Researcher: A lone tryptophan sits on a strand in the binding site of our target, the large ribosomal subunit protein uL30-like ferredoxin-like fold domain-containing protein from Boreoeutheria.

The target sequence: MTRLRRAPDRHSLAFVVRIERINGVSSLVQRTIARLRLNKILGGVFVKVTPETIKTLCIVEPYVTWGFPNLKSVRELILKRGQAKVKNKVIPLTDNTVIEEHLGKFDVICLEDLIHEIAFPGKNFLAISRFLRPFQLIGPSRYQE

The starting minibinder, 63 residues long: MDQAERAAEKLARLAPYGLTPEEILEIYVAIGGASPASEEEGERRERQFRRRLEEYLRRQRRQ

The predicted pose of the binder on its target:
């Protein structure tokens, strides 16, 4: 019997927010920001913490900030601002049928399953996290075009 | 250095983009800055973050 999973003293999940313009910065930084899907200022994404992702964050460090949210914070963010993109349409995460259709192969069949898989990253984190649209933390009317 | 202080210093850079202190606090909360250990601890971290943010904003205004 394996021991129950614990939250380690080291963090396994980060939430990364872009806080600066990237006009005129190096192409490496611009491509790295694009890989993270931080194409808009104040956009936010969940990232699994690994040595490789830490190196990625170091490359873009002047242009982003990040923290290490717990389960409660992850739940609140996904419930308040969570969206998915299905067939070029933005879908709120209120319909478990949509979640099961896209993530059922990972045994994610409802919103609570999705929240847990983000908060406690496993082997399928990348695919599951990419179902979520990057978060927009401040309404788009503040940053017209 | 305290996490709240580090976060406040970095997030104060958003003020020239037109964000209010309330909006900046929302970002601090979104990244998990207000610890979830208890509501009391979370409120304390928010107060500390708000105090440090005000310090940095005042510095910007003094030229």
């Amino acid at each position: 019997m394996t021991r129950l999973r614990r939250a380690p003293d080291r963090h396994s999940l980060a939430f990364v927010v872009r806080i600066e313009r990237i006009n005129g910065v190096s192409s490496l930084v611009q491509r790295t920001i694009a890989r993270l899907r931080l194409n808009k200022i104040l956009g936010g994404v969940f990232v699994k913490v690994t040595p490789e992702t830490i190196k990625t964050l170091c490359i873009v460090e002047p242009y982003v900030t990040w923290g290490f949210p717990n389960l409660k914070s992850v739940r609140e963010l996904i419930l308040k601002r969570g969206q998915a993109k299905v067939k070029n349409k933005v879908i709120p995460l209120t319909d478990n049928t949509v979640i099961e259709e896209h993530l059922g192969k990972f045994d994610v069949i409802c919103l609570e399953d999705l929240i847990h898989e983000i908060a406690f990253p496993g082997k399928n984190f990348l695919a599951i996290s990419r179902f979520l649209r990057p978060f927009q933390l401040i309404g788009p009317s503040r940053y017209q075009e | 250095m305290d996490q709240a202080e580090r976060a406040a210093e970095k997030l104060a850079r958003l003020a020239p983009y037109g964000l209010t202190p309330e909006e900046i606090l929302e970002i601090y909360v979104a990244i998990g800055g207000a610890s979830p250990a208890s509501e009391e601890e979370g409120e304390r971290r928010e107060r500390q973050f708000r105090r440090r943010l005000e310090e940095y904003l005042r510095r910007q205004r003094r030229q």

Modeller: The binder meets the site mainly through its first two helices and its loops. Every structure and binding outcome here is computed rather than measured.

Researcher: What do the binder swaps Y17Q, in helix 1, and E39Q, in helix 3, do?

Modeller: They give a predicted loss, so the start remains the running best. Glutamine keeps the hydrogen bond to target E20, but loses tyrosine's packing against target R21 and I41 and its bond to the R21 backbone. Binder E39 only grazes the target, so the missing ring is the likelier cause.

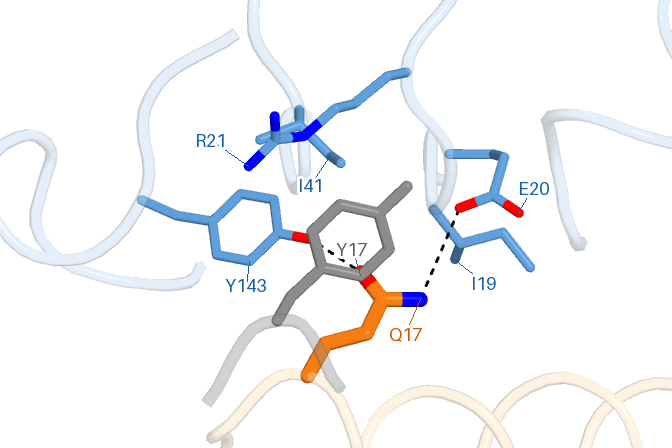
Y17Q, with the old side chain gray, the new one orange, and target residues including E20, R21 and I41 blue. Here and below, any dashes link polar atoms that lie close in one sampled model; the text follows the consensus of the predictions, so the two can differ.

Researcher: And Y17K with L19G, in the following loop?

Modeller: The pair underperforms in silico. Lysine forms a salt bridge with target E20 but lacks the ring's packing. Glycine's backbone hydrogen-bonds to target Y143, but leucine's packing on that residue and target L42 disappears.

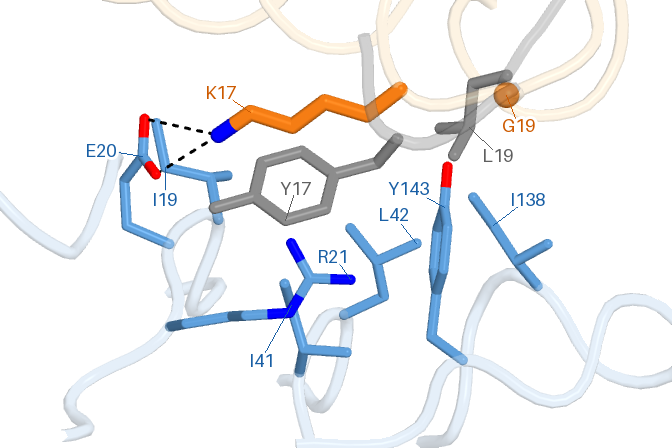
Y17K and L19G near target E20, L42 and Y143.

Researcher: What about E26N, in helix 2, with E39D?

Modeller: The prediction is essentially unchanged, and neither is kept. Position 26 loses its salt bridge to target R81 while position 39 gains one to target K72. These may cancel, or both may matter little.

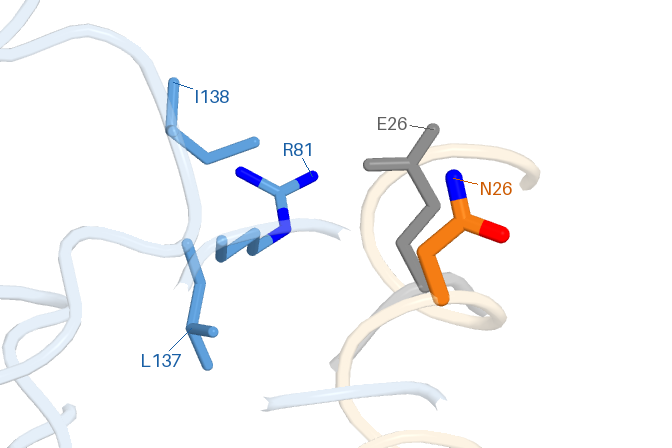
E26N beside target R81, L137 and I138.

Researcher: How does L19M fare with I31L, in helix 2?

Modeller: This round is expected to hurt. Methionine trades target Y143 for I138, while leucine keeps isoleucine's contacts and adds target F15. Binder R13 and A30 lose their earlier packing partners, but neither swap can be singled out.

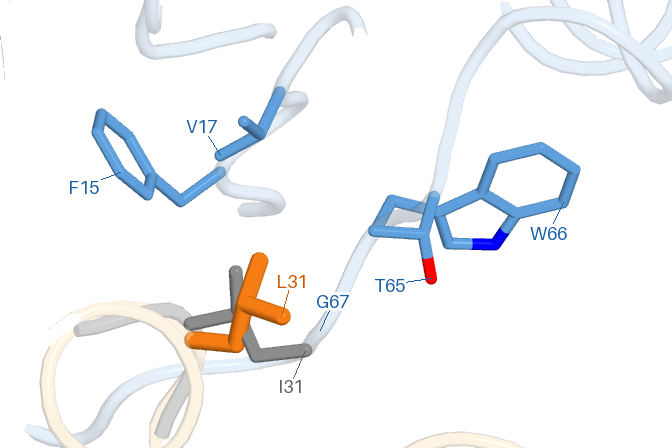
I31L among target F15, W66 and G67.

Researcher: And L19V with E40D, in helix 3?

Modeller: They come out about level in silico, so the running best stands. Valine still touches target Y143 but not L42, suggesting that the latter contact is dispensable. Position 40 has no lasting contact either way.

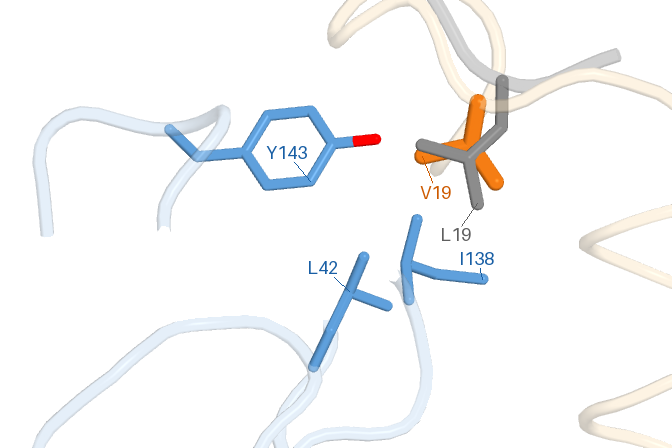
L19V with target L42, I138 and Y143.

Researcher: What does P36T do, in the loop after helix 2?

Modeller: It brings a predicted gain and joins the running best. Both residues merely brush target N70, so local contacts don't explain it. Removing proline's rigid ring may let the binder resettle: its L19 moves from target Y143 to I138, and its I27 reaches target V17.

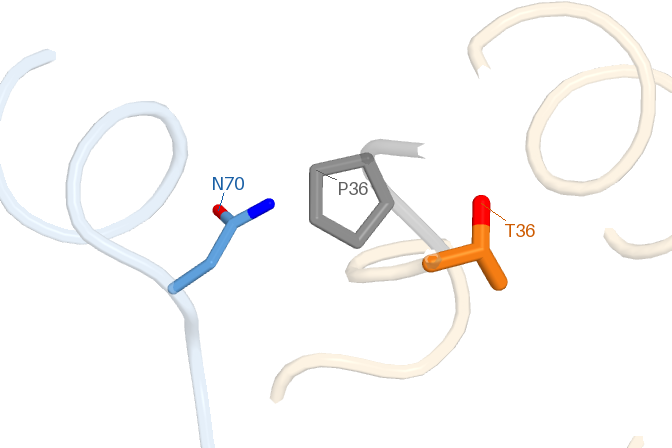
P36T next to target N70.

Researcher: On that background, what about Y17Q with I27L, in helix 2?

Modeller: That is a predicted loss. Leucine preserves the packing on target V17 and L137, whereas glutamine gives up target E20, R21 and I41 for a backbone hydrogen bond to Y143. Suspicion again falls on removing the tyrosine.

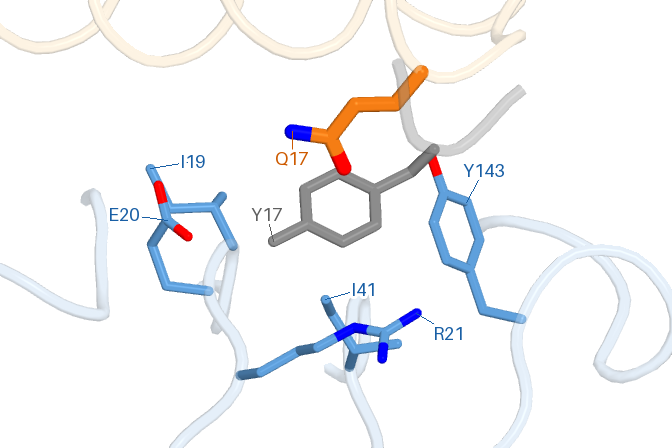
Y17Q among target E20, R21, I41 and Y143.

Researcher: And R13L, in helix 1, with the loop swap S35W?

Modeller: They underperform badly in silico, and the binder has no reliable placement. Arginine's salt bridge to target E20 is impossible for leucine, and bulky tryptophan replaces a serine that hydrogen-bonds to target N70 and S73. Either could be responsible.

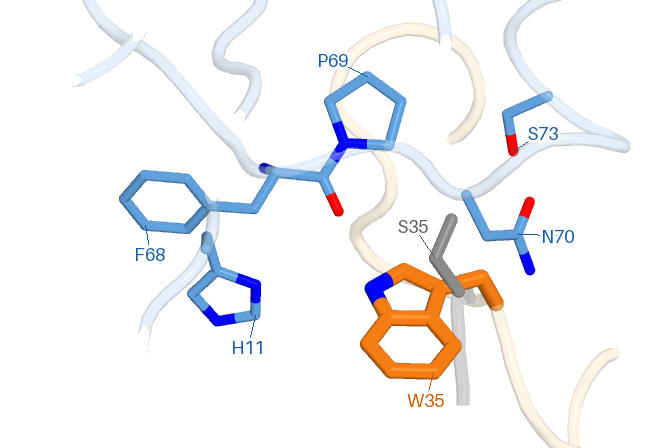
S35W near target P69, N70 and S73.

Researcher: What about R13W alone?

Modeller: It is expected to hurt greatly, again leaving no trustworthy pose. Arginine pairs with target E20 and hydrogen-bonds to the backbone of target P62. Its charge and reach probably matter, which would fit the leucine result too.

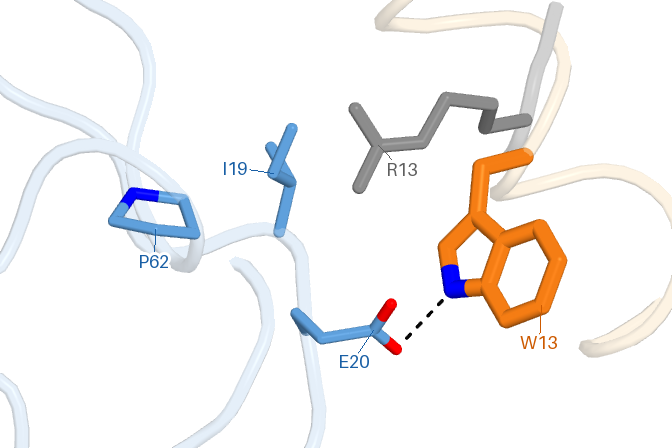
R13W beside target I19, E20 and P62.

Researcher: How does E23F fare, in helix 2?

Modeller: The predicted loss is large. Phenylalanine keeps glutamate's contact with target I138 and adds L137, but binder Y17 loses its hydrogen bond to target E20. Extra hydrophobic bulk here may disturb the fit elsewhere.

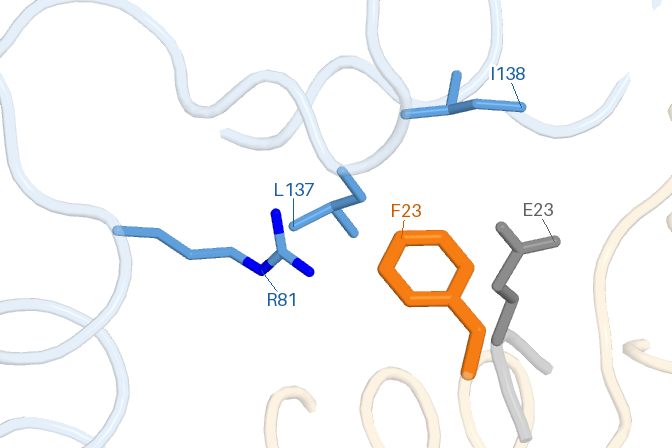
E23F with target R81, L137 and I138.

Researcher: And L14F, in helix 1, with E23Y?

Modeller: Another large predicted loss, with no dependable pose to inspect. In the running best, L14 nestles against target I19 and L42, and binder E23 against target I138. Rings may crowd either spot.

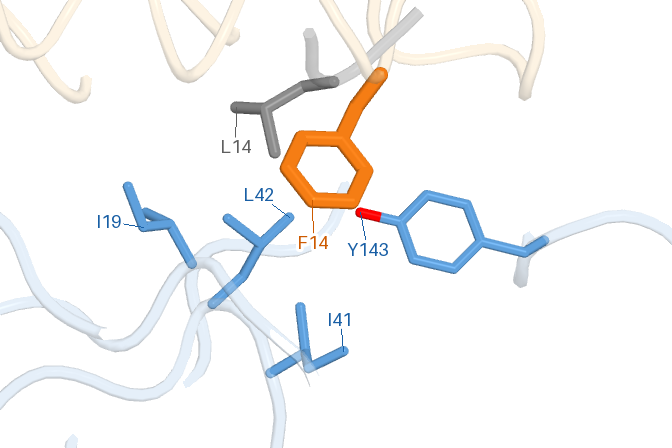
L14F among target I19, I41 and L42.

Researcher: What happens with A30S, in helix 2, and S35D?

Modeller: Together they outperform the running best in silico and are carried forward. Position 30 shifts from target F15 and L77 to L137. Aspartate, a good hydrogen-bond acceptor, keeps the bonds to target S73 and the N70 backbone, while binder Y17 regains its bond to the backbone of target R21. The credit can't be divided.

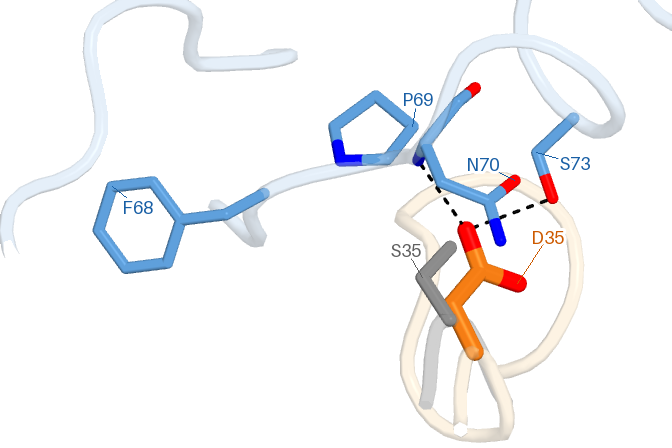
S35D near target N70 and S73.

Researcher: And E22D, in helix 2, with Y56E, in helix 3?

Modeller: The pair is expected to help, and both enter the running best. Neither position holds a target contact before or after. Binder Y17 gains a backbone hydrogen bond to target Y143, but how these swaps act is unclear.

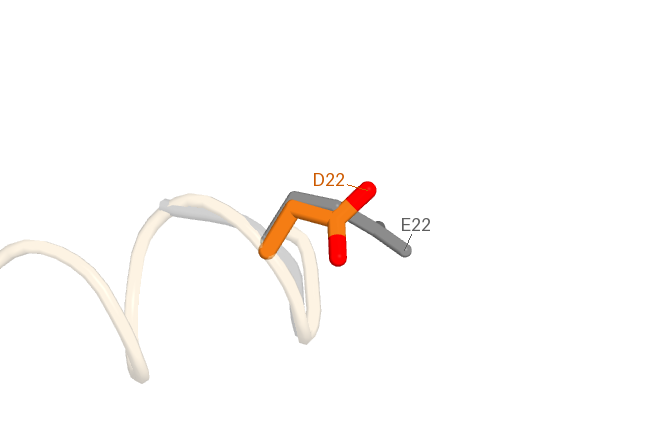
E22D, with no target residue close enough to draw.

Researcher: What about Y17K with I31A?

Modeller: This round underperforms in silico. Lysine pairs with target E20 but brings positive charge near target R21. Alanine loses isoleucine's packing on target W66, the lone tryptophan, and G67, along with the backbone bond to target F68. Both changes plausibly cost something.

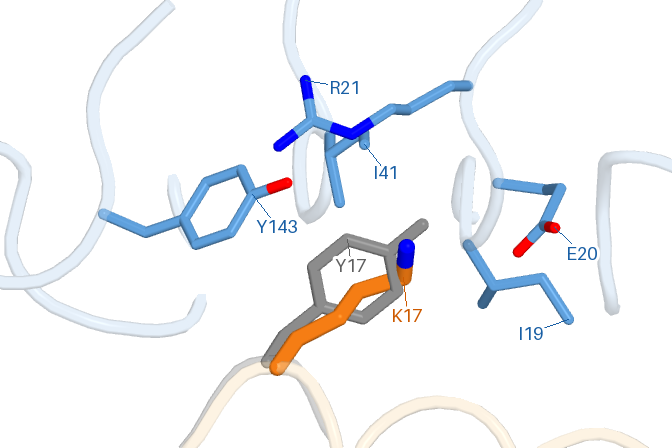
Y17K beside target E20, R21 and Y143.

Researcher: And K10E, in helix 1?

Modeller: It gives a large predicted loss. Lysine forms a salt bridge with target E61 and hydrogen-bonds to the backbones of target E61 and V64. Glutamate instead finds target R3 and T65, the pose shifts, and binder R13 loses its salt bridge. The charge reversal probably dislodges an anchor.

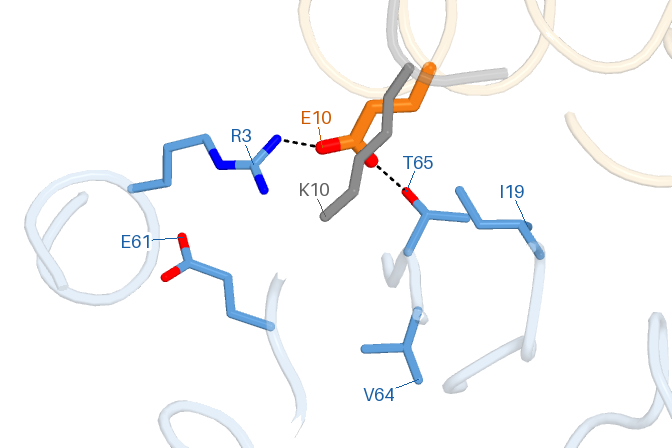
K10E with target R3, E61, V64 and T65.

Researcher: How does A7I, in helix 1, do with S30A?

Modeller: They are expected to hurt considerably. Isoleucine newly grazes target T65, and position 30 makes only glancing contact either way. Binder Y17 loses its hold on target Y143 and its packing on E20, but the swapped residues' own contacts don't explain so large an effect.

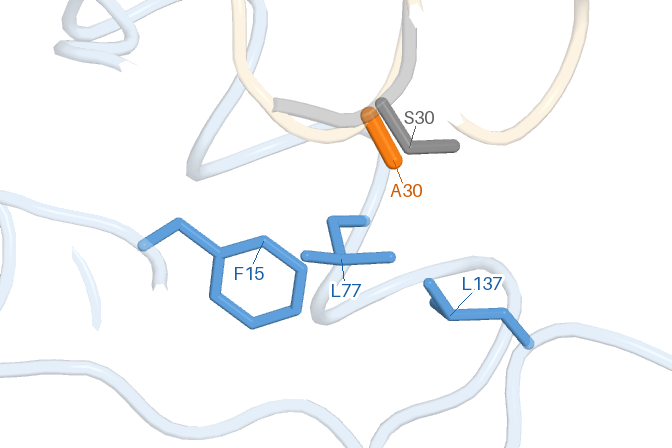
S30A near target F15, L77 and L137.

Researcher: What about A15V, in helix 1, with I31V?

Modeller: The result is a predicted loss. Position 15 stays off the interface. At 31, the shorter valine keeps target W66 and the F68 backbone bond but loses G67, and binder Y17 parts from target Y143. Looser packing may be the reason.

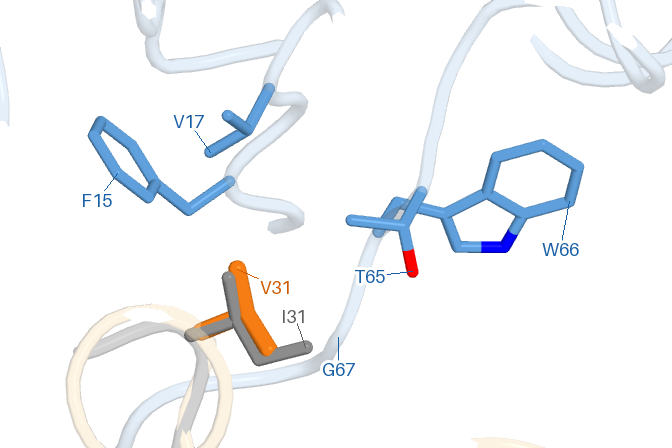
I31V beside target W66 and G67.

Researcher: And Q3L, in helix 1, with Y17K?

Modeller: They underperform heavily in silico. Position 3 has no stable contact in either form, while lysine reduces tyrosine's network with target E20, R21, I41 and Y143 to a salt bridge with E20. That is a likely contributor, though not isolated.

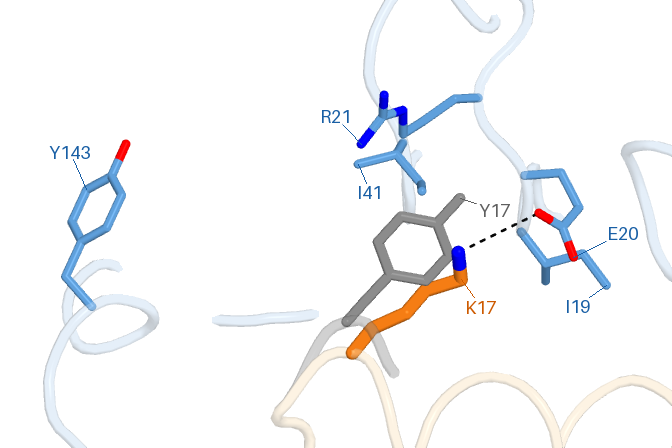
Y17K among target E20, R21, I41 and Y143.

Researcher: Which design is best overall?

Modeller: The one carrying E22D, A30S, S35D, P36T and Y56E. It far outperforms the start in silico, with a confidently predicted interface.

Its sequence: MDQAERAAEKLARLAPYGLTPDEILEIYVSIGGADTASEEEGERRERQFRRRLEEELRRQRRQ

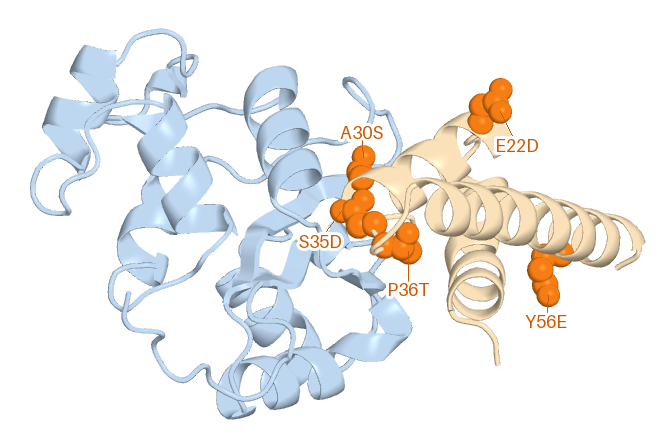
The final complex, with the target pale blue, the binder pale orange and side chains that differ from the start as orange spheres.

Researcher: So what does this target want from a binder?

Modeller: The predictions favor long, positive side chains at binder positions 10 and 13, facing target E61 and E20; single swaps support both. They favor tyrosine at 17, combining packing with hydrogen bonds, and isoleucine at 31 against target W66 and G67, though that evidence comes from paired swaps.

Aliphatic side chains at binder positions 14, 19 and 27 cover hydrophobic target residues such as L42 and L137, and a small polar residue at 35 suits target N70 and S73. The predictions argue against reversing the charge at 10, removing the ring at 17, or placing aromatics at 13 and 23, and possibly at 14 and 35. The predicted gains come from leaving the anchors intact while adjusting the loop after helix 2 and positions at or beyond the interface's edge.